# Editing a minibinder against a Streptomyces hemerythrin domain protein

The target is a hemerythrin domain-containing protein from an unclassified Streptomyces.

Target sequence: MRNPELRYDFTMMYVMHDALRRELGHMSALVARTDVDPREVFRTAPGWQLFKDTLHVHHSAEDVALWPGIREAVAGKPELLAVLDAMEDEHAGIDPALDAVDAAVAAGGPDDGALAAAVAQLAEGLAAHLGHEEDEGLPIVDAHATPEVMQQFGLEHGKGIGPDVSRVLPWLLEGAADSDVETTLRPLPEPVRAQYAAAWTTAFAALDRWGAPAS

Starting binder: DDVEEILKKIKKIIKALREELEEDPDEEEVEDIKKVAEFLSLVLEFLFENSGDGDEEQEEEIRELRKEVDEILELLVRHLFFKPPPKDDN

Modelled complex:
Amino acid sequence: MRNPELRYDFTMMYVMHDALRRELGHMSALVARTDVDPREVFRTAPGWQLFKDTLHVHHSAEDVALWPGIREAVAGKPELLAVLDAMEDEHAGIDPALDAVDAAVAAGGPDDGALAAAVAQLAEGLAAHLGHEEDEGLPIVDAHATPEVMQQFGLEHGKGIGPDVSRVLPWLLEGAADSDVETTLRPLPEPVRAQYAAAWTTAFAALDRWGAPAS
Amino acid sequence: DDVEEILKKIKKIIKALREELEEDPDEEEVEDIKKVAEFLSLVLEFLFENSGDGDEEQEEEIRELRKEVDEILELLVRHLFFKPPPKDDN
């Protein structure tokens, strides 16, 4: 739930978190299908790698720029430091969950349910972390981050995305509310906004990132 | 001819913009780069739409420069994206 009392507009944080939740939903649906081998879809379709890349970029930017930039401001407040410690610990806990999915995808032999179990653990852990960050992390950011820290966080996040903005931007905004799409696009150059509307959303929709059912 | 002189100037400006982007520009500098890149995009669009009388080499040069400006515009997205603005805009 978004907190309307915050000073900063955290639209981009919620949009990113909602995109991650959306993809977890797709993964959960995929591992329940019987018309395909889910491991083959994880191996060959672009959805899993795109999810891992964007998650890594997001968490890395937070760990490199956001949390360290605030930690000094809250140094005398043990309860706030404990929340920041939890954010970093929760990020470190996601890596083994991602590795477990990769291991299940790579495993030979008959499907023994390992992929479904790994996806369930990833989904539970990440959803809990996203909620914890929104409920307790973002208020600390709002109260203690300077504009300079927020700028560095955005810069680290942007540098981590690489040159594939034509895929990442539609990935981020799929299913987002119209007001969130407008907020995200407004600062961008006009030719980029035009290309997004005219071409990038259509190309992304055609991507079949999780192996759509036949028909 | 006059179009080729314009294209040479655009090429120099593109090079300067790429160099500025590599030097970790601040927010004001990013906005300036954005305005220049947007202007170059408009100029190159005009030149492309008005190129059609059989100078295939010039048309290809315009197309290549449009691609380079598109790349600058995409790099600008990295600098402008995921920045939580203050909630209180008018």

All structures and effects on binding here are computational predictions, not measurements.

## Helices 2 and 3

The K34Q mutation is predicted to compromise affinity relative to the starting binder, our first reference. K34, in binder helix 2, hydrogen bonds to the backbone of target P187 and rests against P189. Glutamine keeps the P189 contact but drops the bond, perhaps because it is shorter. Binder R78 also loses its bond to the backbone of target G162.

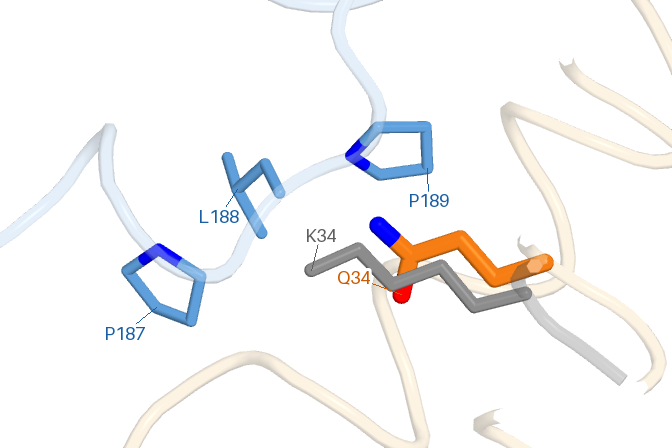
K34Q beside target P187 and P189, with the old side chain gray, the new one orange and target residues blue. The close-ups each come from a single predicted structure, whose polar contacts are dashed; the text follows the consensus of the predictions, so the two can differ.

The modelled grip of the F81K mutant loosens sharply. F81, in binder helix 3, sits among target M12, I161, L169, L172 and T184. With lysine there, the binder cannot be placed reliably. The likely cause is the cost of burying a charge in a largely hydrophobic pocket.

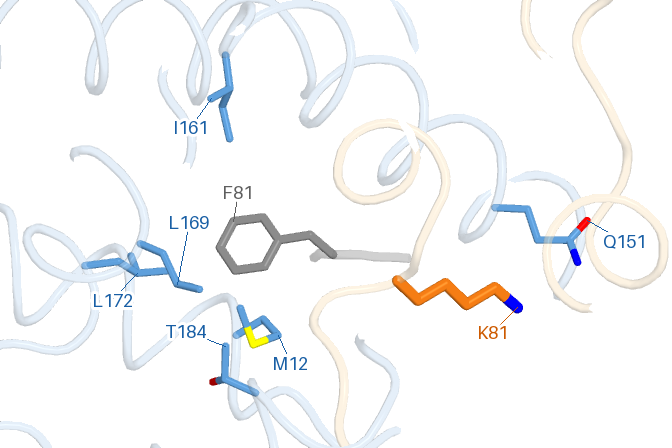
F81K laid onto the earlier design's pose, among target M12, I161, L169 and L172.

Given H79R, binding is expected to improve. This helix 3 histidine only grazes target L155, whereas arginine lies against it, probably helped by its longer aliphatic stem. Next door, binder R78 gains packing and a backbone hydrogen bond with target I161, though some contacts elsewhere lapse. H79R joins the reference.

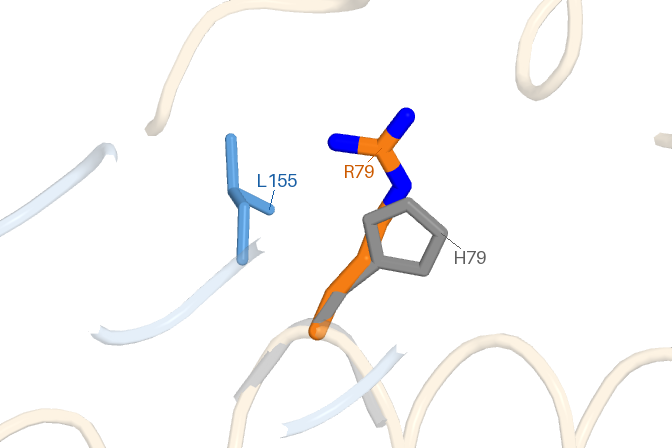
H79R next to target L155.

The binder bearing V77I is predicted to engage the target less tightly than the reference does. V77 in helix 3 touches target V165, L188 and V192. Isoleucine loses L188, and binder R78 lets go of target I161. In this background, the extra methyl group may nudge the helix out of register.

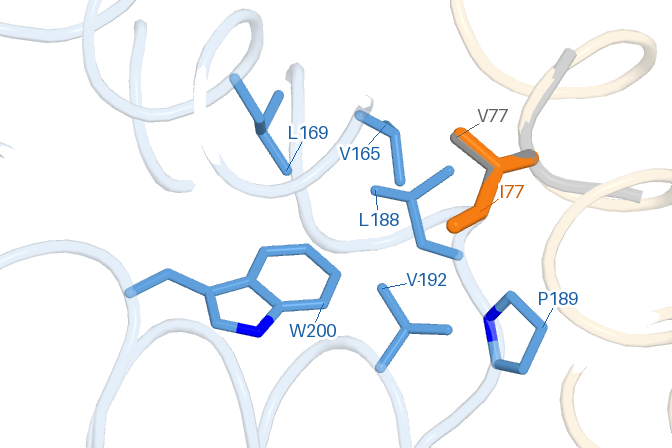
V77I among target V165, L188 and V192.

With E61Q, the computed interaction is essentially unaffected. Neither side chain makes a lasting target contact from this part of helix 3, so removing the charge presumably matters little. E61 stays.

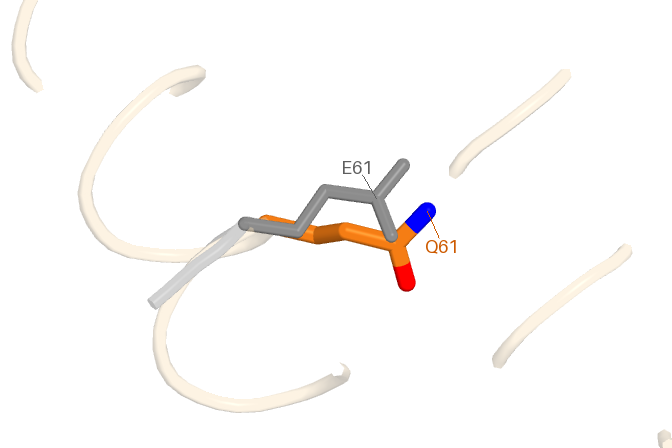
E61Q, with no target residue close enough to draw.

According to the prediction, F81L makes the binder better at holding the target. Leucine keeps target L169 and L172 while giving up H157 and I161. Meanwhile, binder F82 picks up target G158, I161 and L172 and releases M13. A smaller hydrophobic residue at 81 seems to let the neighbouring ring settle into the shared pocket. F81L is carried forward.

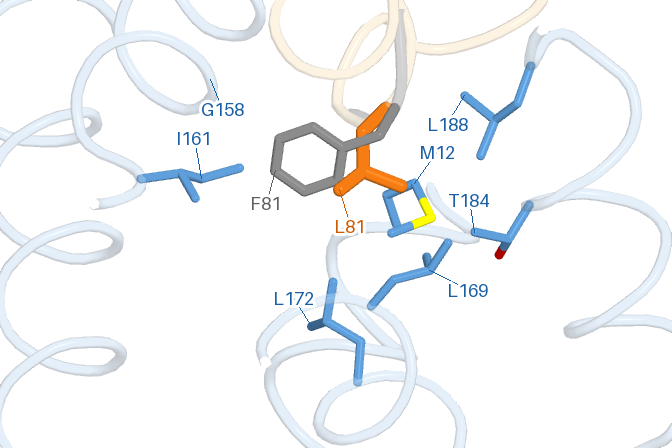
F81L among target I161, L169 and L172.

The L80I mutation leaves predicted affinity about where it was. Leucine at this helix 3 position only brushes target P187, L188 and P189, and isoleucine sits more firmly on P187 and L188. Binder F82 loses target G158, however, so the changes may cancel. The reference keeps L80.

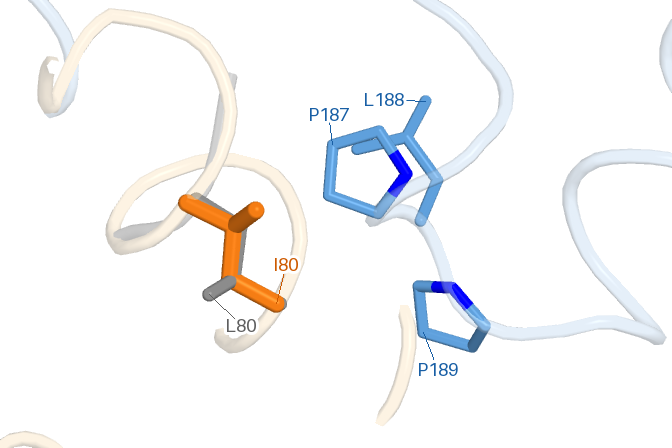
L80I beside target P187, L188 and P189.

The computed grip of the S41A mutant neither tightens nor loosens. Both residues lean on target P191 from helix 2, which suggests that the serine hydroxyl adds little. The edit is not kept.

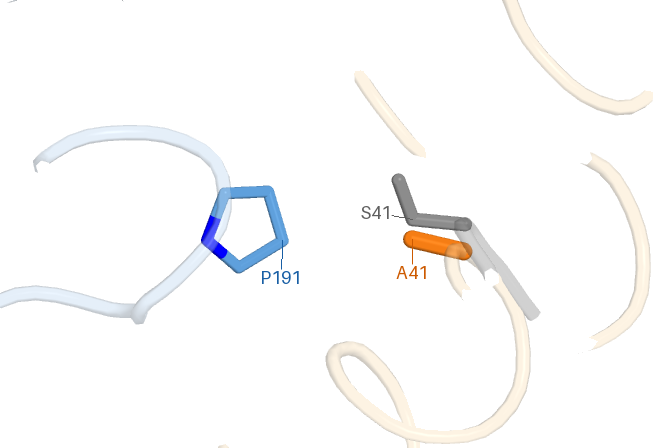
S41A next to target P191.

## The C-terminal loop and helix 2

Given K87R, binding is expected to be largely unaltered. K87, in the binder's C-terminal loop, hydrogen bonds to the backbones of target P4 and L6 and lies along L6, R7, Y8 and D9. Of these, arginine retains only the Y8 contact. The contacts do not explain why that loss costs so little. K87 stays.

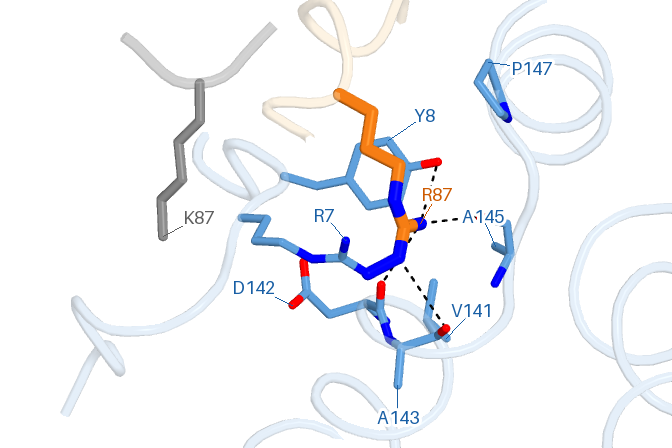
K87R near target R7, Y8 and D142, with the old binder laid onto the new pose.

The binder bearing K34W is modelled as engaging the target far less tightly than the reference does. Like glutamine, tryptophan touches target P189 without bonding to P187, and binder R78 again loses a backbone bond, here to target G158. Both mutants point to a role for lysine's slender reach and terminal amine. The bulky ring may add to the penalty.

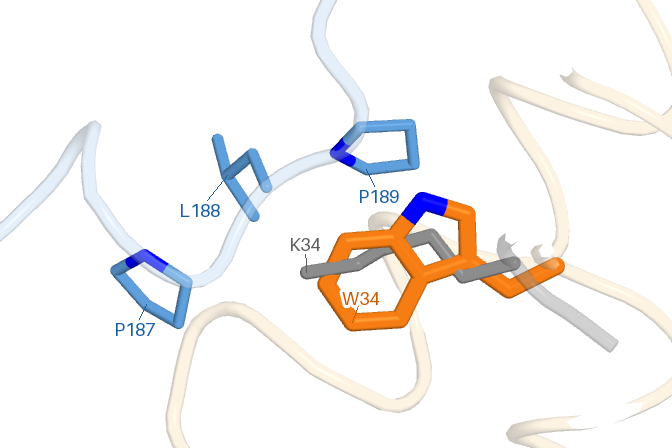
K34W beside target P187, L188 and P189.

With F82H, the predicted interaction is disfavoured. F82, just past helix 3, is surrounded by target M12, M16, G154, H157, G158, I161 and L172. Histidine holds only G154 and H157, although it adds a hydrogen bond to H157. That bond apparently cannot repay the lost hydrophobic packing.

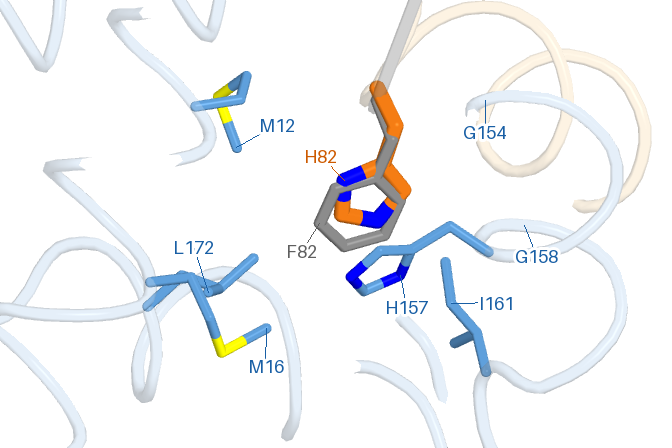
F82H among target M12, G154, H157 and I161.

According to the prediction, K87H makes the binder no better or worse at holding the target. Histidine touches and hydrogen bonds to target Y8 but gives up lysine's other contacts, including the bonds to P4 and L6. Together with K87R, this suggests a tolerant position. The reference is unchanged.

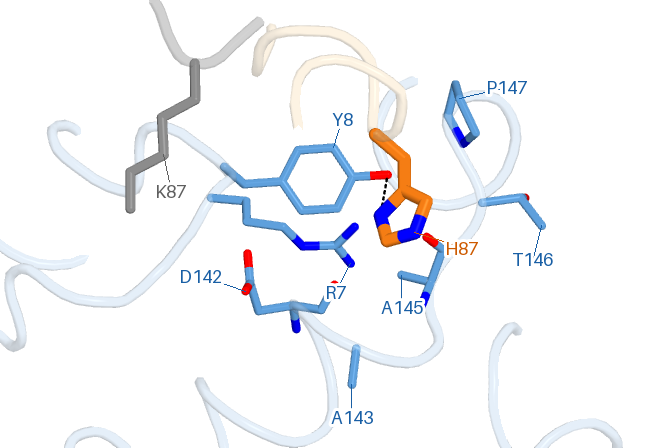
K87H near target R7, Y8 and D142, with the old binder laid onto the new pose.

The P84Y mutation boosts predicted affinity. Proline in this loop position reaches only target M150, while tyrosine spreads across F10, M12, M13, M150 and F153. Further along, binder P85 and K87 gain backbone-to-backbone hydrogen bonds with target D9 and R7, respectively, and binder P86 meets target Y8. The ring plausibly covers a hydrophobic patch and steadies the whole loop. P84Y enters the reference.

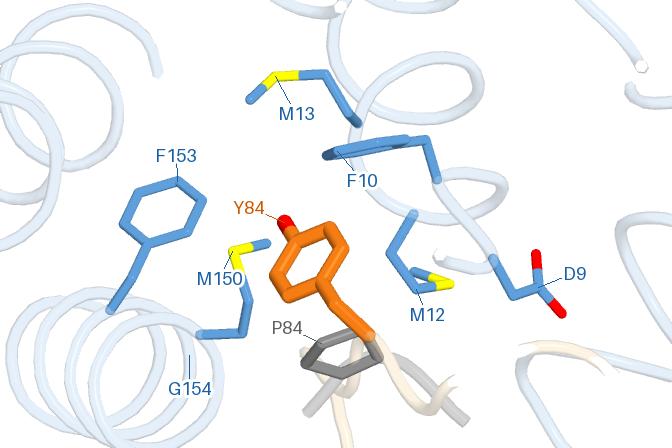
P84Y among target F10, M12, M13, M150 and F153.

## Helix 3 and the adjoining loop

The predicted grip of the L81S mutant loosens greatly. Leucine rests on target L172, whereas serine turns up against L155 and bonds to its backbone. Binder E74 loses target V165, and binder R78 loses target G158 and G162, suggesting that the helix has shifted. As with lysine, a polar residue here seems unable to anchor it.

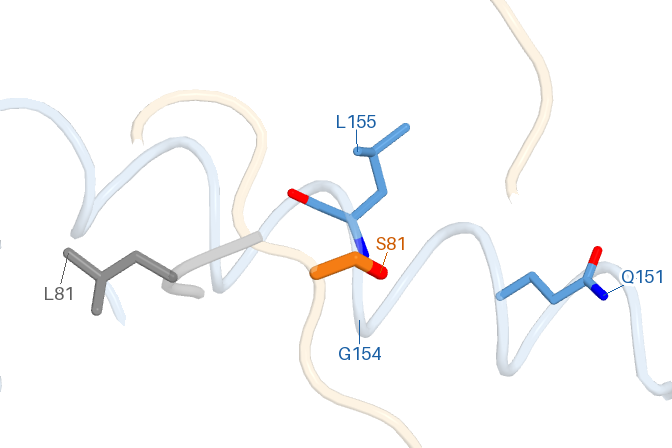
L81S near target Q151, G154 and L155, with the old binder laid onto the new pose.

Given V77I again, now alongside F81L+P84Y, binding is expected to be about the same. Isoleucine keeps target V165 and V192 and adds W200. In this reference, valine has no contact with target L188 to lose, which may be why the earlier penalty disappears. V77 stays.

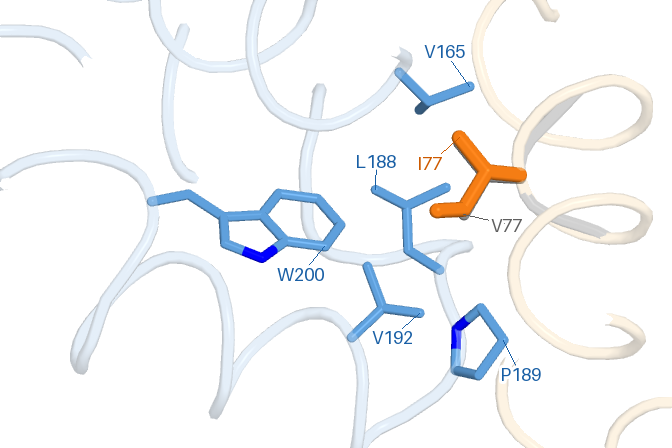
V77I among target V165, V192 and W200.

The binder bearing P86K is predicted to engage the target about as tightly as the reference does. Lysine preserves this loop position's contact with target Y8 but brings a positive charge near R7. A flexible side chain may soften that repulsion. The edit is left out.

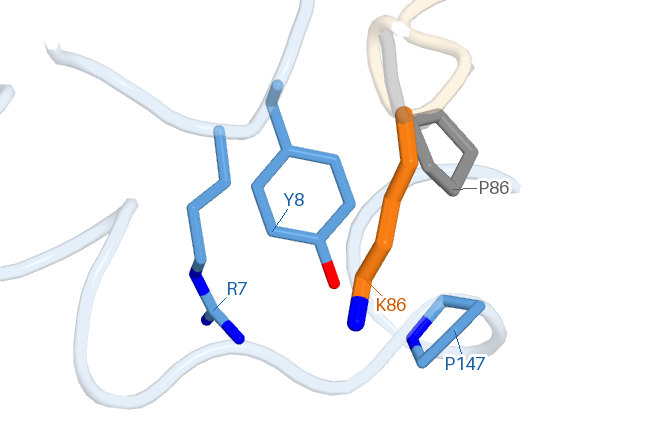
P86K beside target R7, Y8 and P147.

With P85N, the modelled interaction is essentially unaffected. Asparagine loses proline's packing against target D9 but keeps the backbone-to-backbone hydrogen bond to it, so the main chain probably does the work at this loop position. P85 is retained.

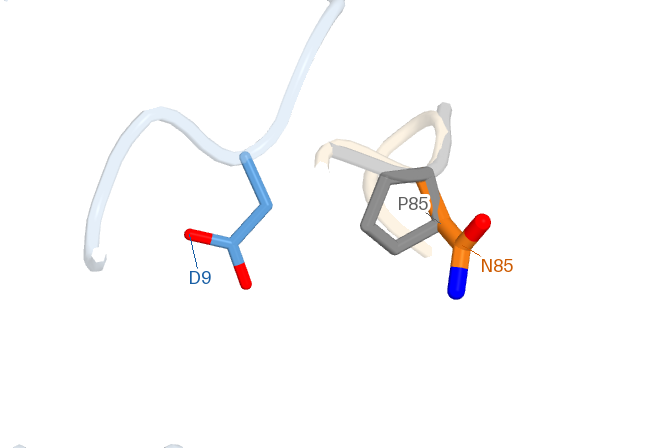
P85N next to target D9.

## The whole interface

The best design is H79R+F81L+P84Y. It is predicted to bind far better than the starting binder, and its interface is modelled with confidence.

Final binder: DDVEEILKKIKKIIKALREELEEDPDEEEVEDIKKVAEFLSLVLEFLFENSGDGDEEQEEEIRELRKEVDEILELLVRRLLFKYPPKDDN

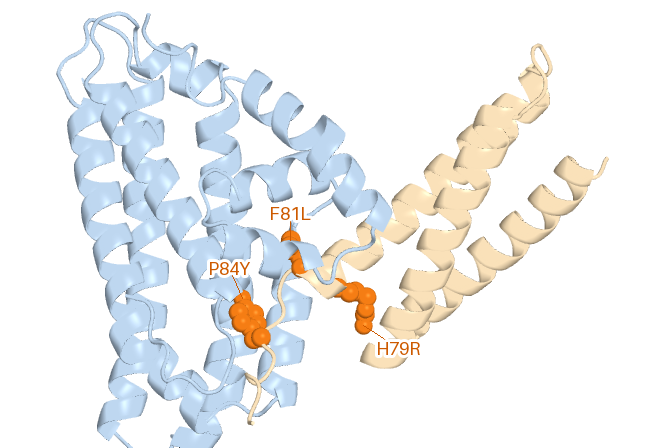
The final complex, with the target pale blue, the binder pale orange and the side chains of H79R+F81L+P84Y as orange spheres.

The predictions favour hydrophobic anchors where binder helix 3 runs into the loop. Position 81 does best with leucine against target L172, position 82 with phenylalanine among target M12, H157 and I161, and position 84 with tyrosine on the target patch around F10, M13 and F153. Bigger is not automatically better, since leucine beats phenylalanine at 81.

Around those anchors, the predictions favour lysine at binder position 34, reaching the backbone of target P187, and arginine at 79, lying on target L155. Valine is the safer choice at 77, where isoleucine is neutral or harmful depending on the background. Binder positions 41, 61, 80, 85, 86 and 87 tolerate the edits tried without gaining from them. For predicted affinity, avoid charged or small polar residues at 81, a polar ring at 82, and replacements at 34 that give up the hydrogen bond to the target backbone.